Biochemist: The target is antitoxin HigA-1: MRKTKRRPVSVGEMLKVEFLEPMGITSKALAEAMGVHRNTVSNLINGGVLTAPVAIKLAAALGNTPEFWLNIQHAVDLWDTRNRYQEEAKFVKPLFVSLEQSART

The starting minibinder is: RRRRKVKITKEQARKALAALDEIPDIGDGPPVLRNADGIVTDLDDLTAAELLALIEDALSTGVSVIENPRPGSPAFQRLEELLREIAAQ

Computed backbone of the complex, before any changes:
Amino acid sequence: MRKTKRRPVSVGEMLKVEFLEPMGITSKALAEAMGVHRNTVSNLINGGVLTAPVAIKLAAALGNTPEFWLNIQHAVDLWDTRNRYQEEAKFVKPLFVSLEQSART
Amino acid sequence: RRRRKVKITKEQARKALAALDEIPDIGDGPPVLRNADGIVTDLDDLTAAELLALIEDALSTGVSVIENPRPGSPAFQRLEELLREIAAQ
Repeated sequence: MRKTKRRPVSVGEMLKVEFLEPMGITSKALAEAMGVHRNTVSNLINGGVLTAPVAIKLAAALGNTPEFWLNIQHAVDLWDTRNRYQEEAKFVKPLFVSLEQSART
Repeated sequence: RRRRKVKITKEQARKALAALDEIPDIGDGPPVLRNADGIVTDLDDLTAAELLALIEDALSTGVSVIENPRPGSPAFQRLEELLREIAAQ
């Protein structure tokens, strides 16, 4: 991984750029094939979070696997969480106590 | 000619992934293709299918060079994810 990394591509970007646009499929047509409200697809396109139930329907409609979509979402979640977790990690105490503390002078 | 975007065999996907691993990633500039005439095409705005087609054409002719393929760039990220899916079938 290049260490100056930009945020991973979102499910919405992958869906739009690699599936909907090249295949000529509208967000409305995809939502109908998935059996979901059109807002579900539009929210994904706009960077919304993919859930497992939606991933199953998305994969079925597009002919790939739910794991493909969920792995993409996981990478985004991990990236976003690392920034937040770094702030919160200040309050997490490590499980290992320094031997220096035990050997106080 | 409407078809699935990246439509190749499992073995072709594995070969493409291996080829991508061999391209040096030594610059910080955008990923580009330089043809024999020195004309530069920016690769970041391409779909995975377009990117793959350019890579395959460059390999078949031997006269074009891909520079700075940066694994983290959006186009290459999308291509790698799609190739991994195909290779795992």

Structural biologist: The structures, and each change's effect on binding, are computed rather than measured.

Biochemist: How's binding affected by Gln77Glu/Arg78Glu in the binder?

Structural biologist: Very negatively, the prediction says. In binder helix 3, Gln77 hydrogen-bonds to the target's Val9 backbone, and Arg78 forms salt bridges with target Glu13 and Glu18. The variant has no reliable bound structure, plausibly because acid now faces acid.

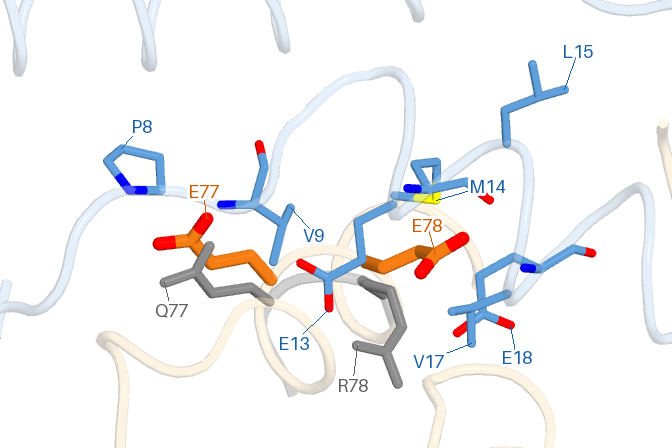
Gln77Glu/Arg78Glu is overlaid on the parent pose near target Val9, Glu13 and Glu18, with old side chains gray, new ones orange and target residues blue. These views use one predicted model apiece and draw its polar contacts as dashes; only those that persist from model to model count as bonds in the text.

Biochemist: Any binding penalty from Leu82Asn/Glu85Lys?

Structural biologist: Yes, a large predicted penalty. Also in helix 3, Leu82 nestles against target Met14, Glu18, Phe19 and Phe68, while binder Glu85 touches that same Phe68. The variant's placement is uncertain; polar asparagine probably suits this largely greasy patch poorly, though either change could contribute.

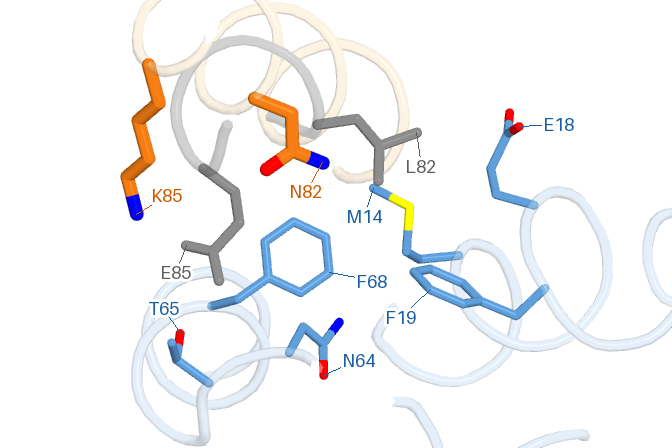
Leu82Asn/Glu85Lys is overlaid on the parent pose beside target Met14, Phe19 and Phe68.

Biochemist: Is Asp28Gly/Leu82Ala tolerated without loss of affinity?

Structural biologist: No, predicted affinity falls sharply, and no clear binding mode emerges. The binder's loop residue Asp28 has no consistent target contact. Alanine may be too short to fill Leu82's place, but glycine could also loosen the loop.

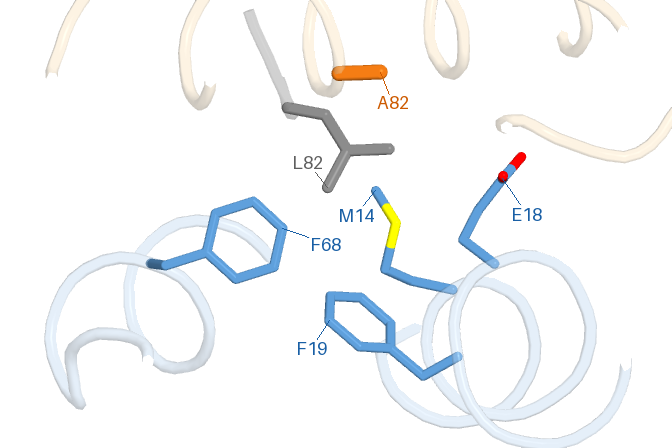
Leu82Ala is overlaid on the parent pose among target Met14, Glu18, Phe19 and Phe68.

Biochemist: Does Ala48His reduce the binder's affinity?

Structural biologist: Yes, modelled affinity decreases. Ala48, in helix 2, hydrogen-bonds through its backbone to target Glu18. Histidine could offer the same bond, so its bulk may be the trouble, but the complex is too uncertain to tell.

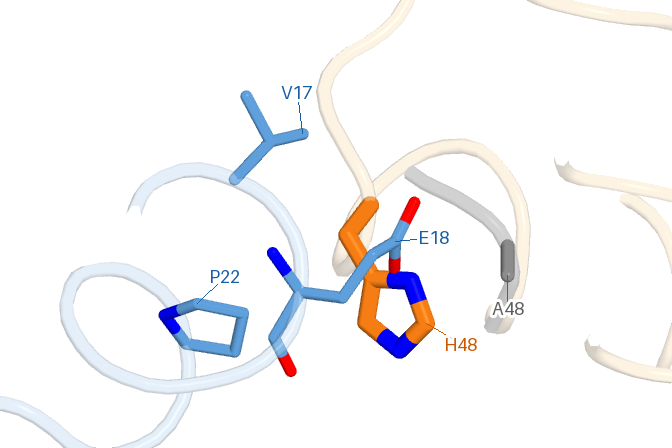
Ala48His is overlaid on the parent pose near target Val17, Glu18 and Pro22.

Biochemist: How's binding affected by Lys5Thr/Arg78Ala?

Structural biologist: It's predicted to suffer badly, with no dependable docking. Binder Lys5 sits in a loop without lasting target contacts. Alanine at 78 cannot form arginine's salt bridges and probably sacrifices its packing against target Val9, Met14 and Val17.

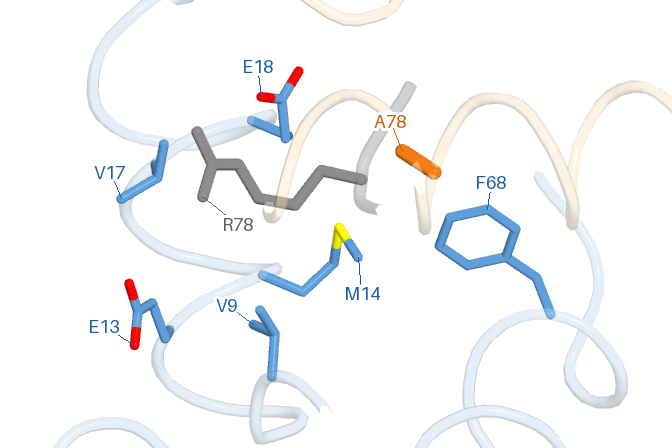
Arg78Ala is shown with target Val9, Glu13, Met14, Val17 and Glu18.

Biochemist: Any penalty from Asp25Leu?

Structural biologist: None predicted, and no bonus either. Neither residue at this loop position holds on to the target. Binder Arg70 no longer sits near the like-charged target Arg6, without evident benefit. The parent sequence is still the starting one.

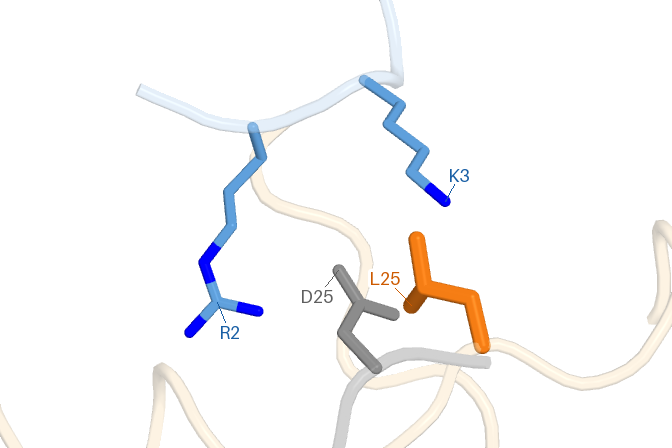
Asp25Leu is shown with target Arg2 and Lys3.

Biochemist: Is Lys5Thr/Glu85Lys tolerated?

Structural biologist: No, much of the computed affinity is lost, along with a credible bound position. Lysine may be a poor substitute for Glu85 against target Phe68, though I can't exclude an indirect effect of Lys5Thr.

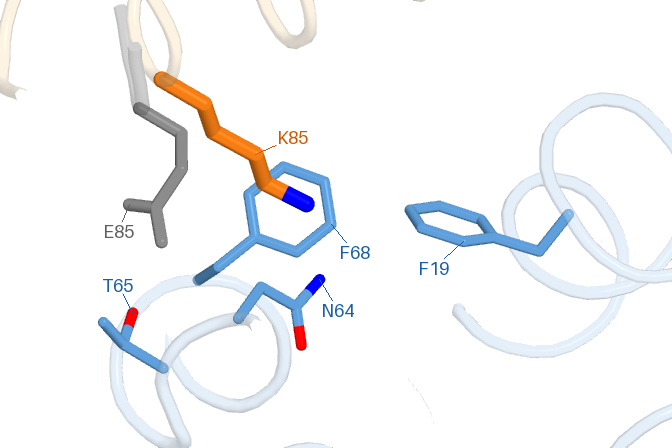
Glu85Lys is overlaid on the parent pose near target Thr65 and Phe68.

Biochemist: Does Ala48Phe/Arg78Met reduce affinity?

Structural biologist: Yes, expected affinity drops steeply, leaving the new contacts uncertain. Both original residues engage target Glu18. Methionine is long but cannot make salt bridges, and phenylalanine might crowd the backbone hydrogen bond from position 48.

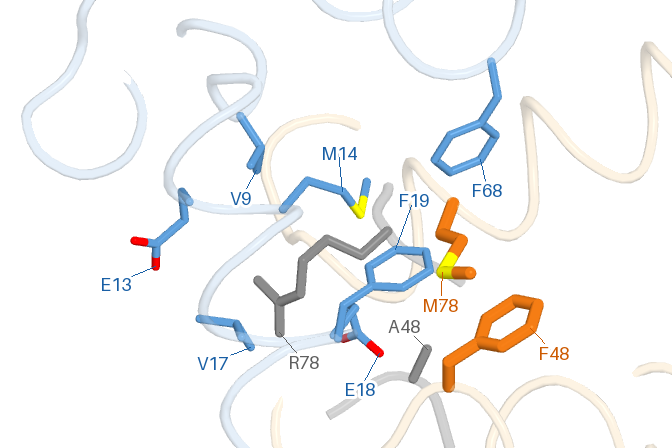
Ala48Phe/Arg78Met is shown with target Glu13, Met14 and Glu18.

Biochemist: How's binding affected by Pro74Glu/Arg78Glu?

Structural biologist: Very negatively in the model, which offers no convincing complex. Pro74, in helix 3, rests against target Arg6. Glutamate might suit that neighbor, but any benefit is presumably outweighed by putting another acid beside target Glu13 and Glu18.

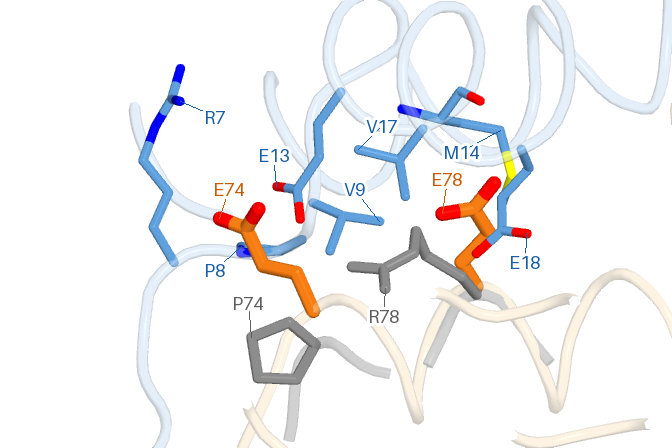
Pro74Glu/Arg78Glu is overlaid on the parent pose near target Pro8, Glu13 and Glu18.

Biochemist: Any binding penalty from Asp44Glu/Arg78Ile?

Structural biologist: Yes, a heavy one is predicted, and the binder can't be placed reliably. Its loop residue Asp44 only grazes target Arg6, and glutamate preserves the charge. The likelier cause is isoleucine, which lacks arginine's reach and charge.

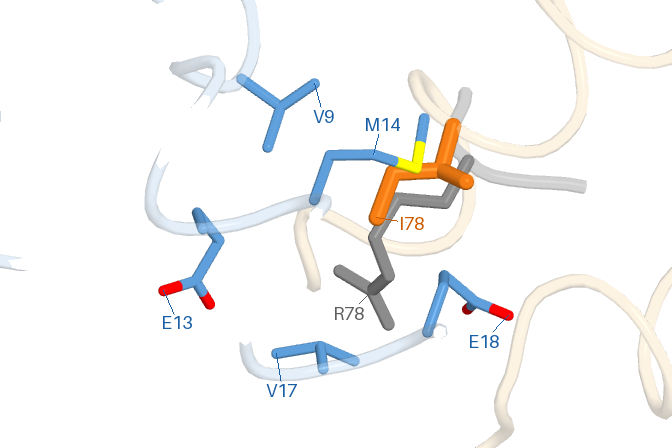
Arg78Ile is shown with target Glu13, Val17 and Glu18.

Biochemist: Is Thr47His/Leu82Lys tolerated without loss of affinity?

Structural biologist: No, predicted affinity declines. Thr47, in a binder loop, brushes target Val17, Glu18 and Pro22. The new arrangement is unclear, but lysine would bring charge into Leu82's hydrophobic surroundings, which is usually costly.

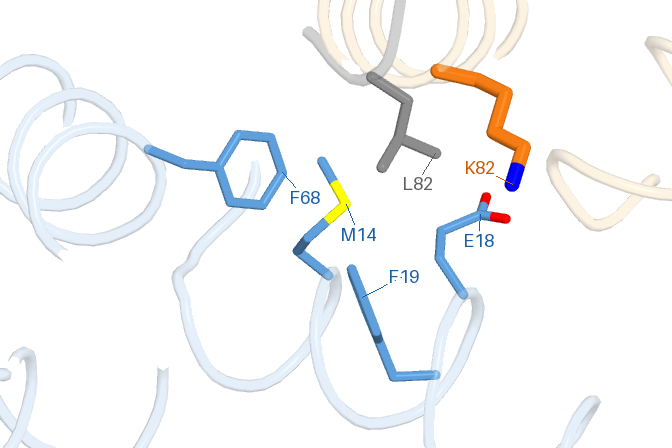
Leu82Lys is overlaid on the parent pose beside target Met14, Phe19 and Phe68.

Biochemist: Does Glu81Phe reduce affinity?

Structural biologist: No, predicted affinity increases greatly. Glu81, in helix 3, touches only target Met14, whereas phenylalanine also reaches target Met1, Val9 and Ile72. The ring probably buries nonpolar surface that a carboxylate suits poorly. This variant becomes the parent sequence.

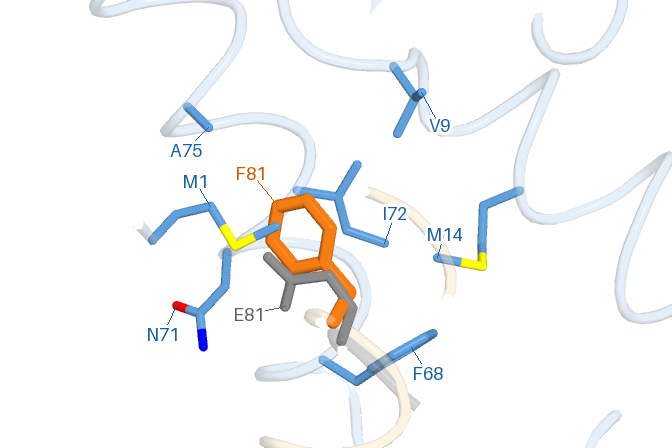
Glu81Phe is shown with target Met1, Val9, Met14 and Ile72.

Biochemist: How's binding affected by Asp25Glu?

Structural biologist: It isn't, really, according to the prediction. Asp25 now skims target Lys3 and Thr4, while glutamate skims Arg2 and Lys3. Trading such marginal contacts seems to matter little, so the parent sequence stays.

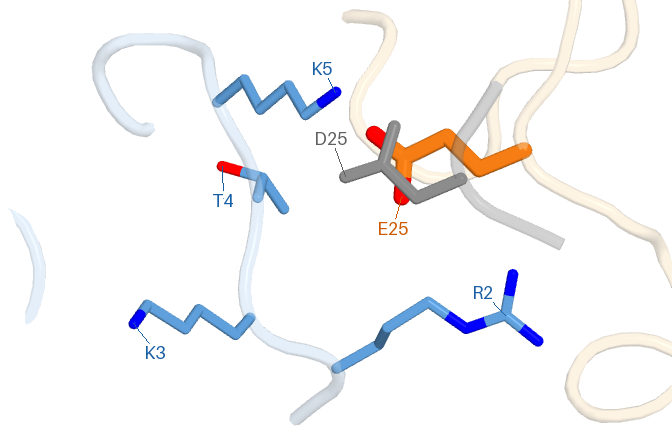
Asp25Glu is shown with target Arg2, Lys3 and Thr4.

Biochemist: Any penalty from Gln77Glu/Phe81Glu?

Structural biologist: Yes, a large computed penalty, and the binder shifts. Glu77 keeps glutamine's contacts with target Pro8 and Val9, including the hydrogen bond, but position 81 again touches only target Met14. Losing the ring's packing likely matters, though the charge at 77 may contribute.

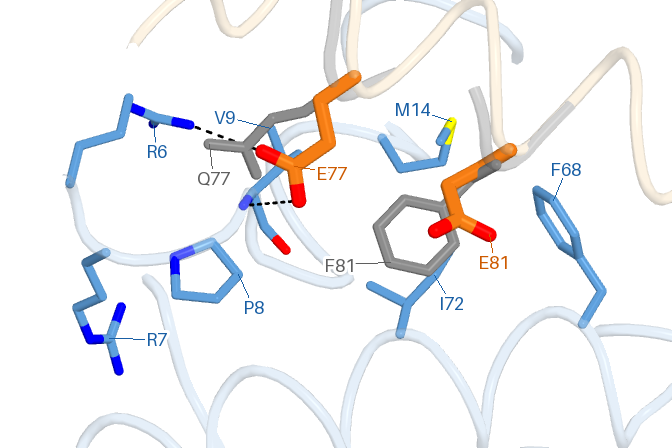
Gln77Glu/Phe81Glu is shown with target Pro8, Val9, Met14 and Ile72.

Biochemist: Is Glu85Trp tolerated?

Structural biologist: No, modelled affinity falls a long way. In the parent sequence, Glu85 hydrogen-bonds to target Thr65 and lies against Phe68. Tryptophan yields no trustworthy complex, perhaps because it is too bulky and cannot accept that bond.

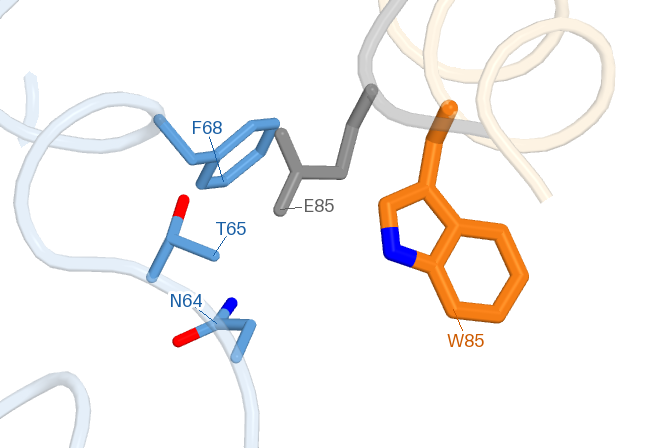
Glu85Trp is overlaid on the parent pose near target Asn64, Thr65 and Phe68.

Biochemist: Does Leu20Phe/Ala48Leu reduce affinity?

Structural biologist: Yes, predicted affinity decreases greatly, and the docking becomes uncertain. Leu20, in helix 1, hardly reaches target Arg2. Leucine at 48 may obstruct the backbone's approach to target Glu18, or Phe20 may disturb the binder's fold.

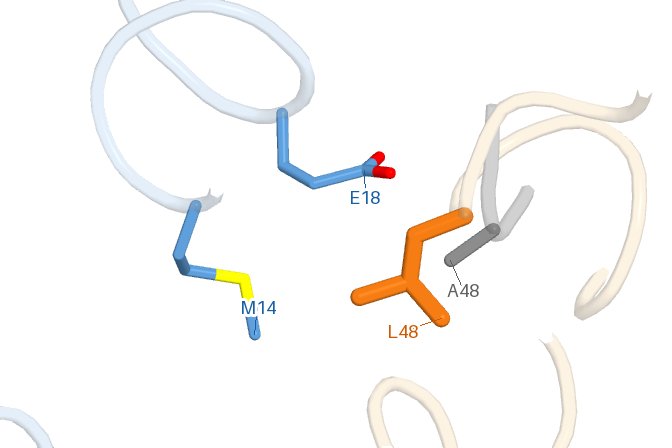
Ala48Leu is shown with target Met14 and Glu18.

Biochemist: How's binding affected by Arg1Asp/Arg70Asp?

Structural biologist: Positively, in the prediction. The binder's loop residue Arg70 has no stable target partner in the parent sequence, whereas Asp70 forms a salt bridge with target Arg6. Binder position 1 loses a glancing contact with target Pro22. Elsewhere, binder Asp25 gains packing against target Thr4 and hydrogen bonds with target Lys5. Charge matching plausibly secures this basic stretch, although neither change is isolated. Both join the parent sequence.

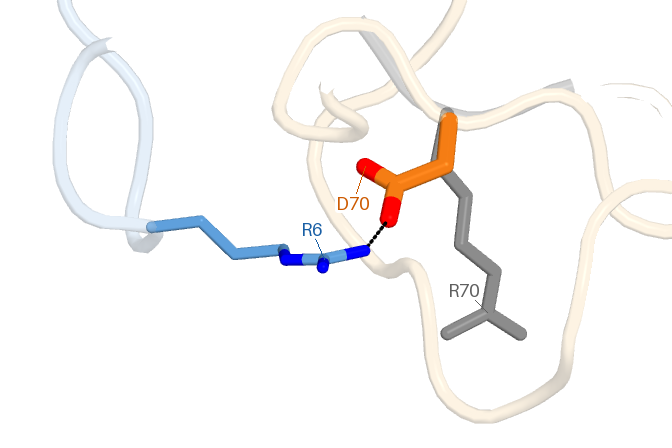
Arg70Asp is shown with target Arg6.

Biochemist: Any binding penalty from Gln77Met/Arg84Lys?

Structural biologist: Yes, a large one is expected. Methionine still touches target Pro8 and Val9, but loses glutamine's contact with target Met1 and its hydrogen bonds to the Arg7 and Val9 backbone. In helix 3, Arg84 lies against that same Met1, which lysine scarcely reaches. Binder Ile23 and Asp25 lose contacts too, suggesting a looser hold on the target's N-terminal stretch.

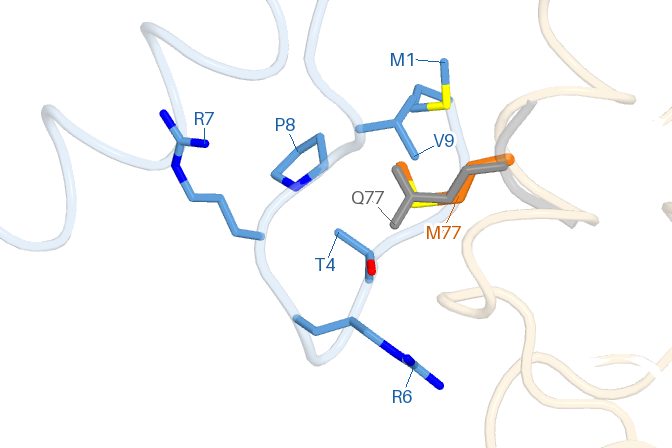
Gln77Met is shown with target Met1, Arg7, Pro8 and Val9.

Biochemist: Which variant ranks highest overall?

Structural biologist: The one carrying Arg1Asp/Arg70Asp/Glu81Phe, predicted to bind far better than the start: DRRRKVKITKEQARKALAALDEIPDIGDGPPVLRNADGIVTDLDDLTAAELLALIEDALSTGVSVIENPDPGSPAFQRLEFLLREIAAQ

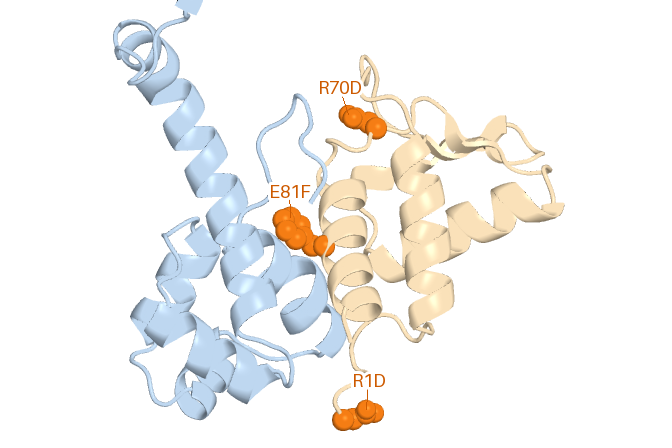
The final complex shows the target in pale blue and the binder in pale orange, with side chains that differ from the start as orange spheres.

Biochemist: What does this target want from a binder?

Structural biologist: The predictions favor an interface carried by binder helix 3. Hydrophobic Phe81 and Leu82 cover the patch around target Met14, with the ring at 81 giving the clearest gain. Around them, the preference is for a long, positive Arg78 facing target Glu13 and Glu18, a hydrogen-bonding Gln77 at the target backbone, and Glu85 beside target Thr65.

Beyond that helix, they favor a small residue at binder position 48 and, less certainly, an acid at 70 facing target Arg6. Position 25 tolerates the changes tried, but those precede its closer contacts in the final design. The predictions argue against bulk at 48, glutamate at 81 and tryptophan at 85. Paired changes also suggest avoiding neutral or acidic residues at 78, small or polar ones at 82, lysine at 85 and the loss of hydrogen bonding at 77.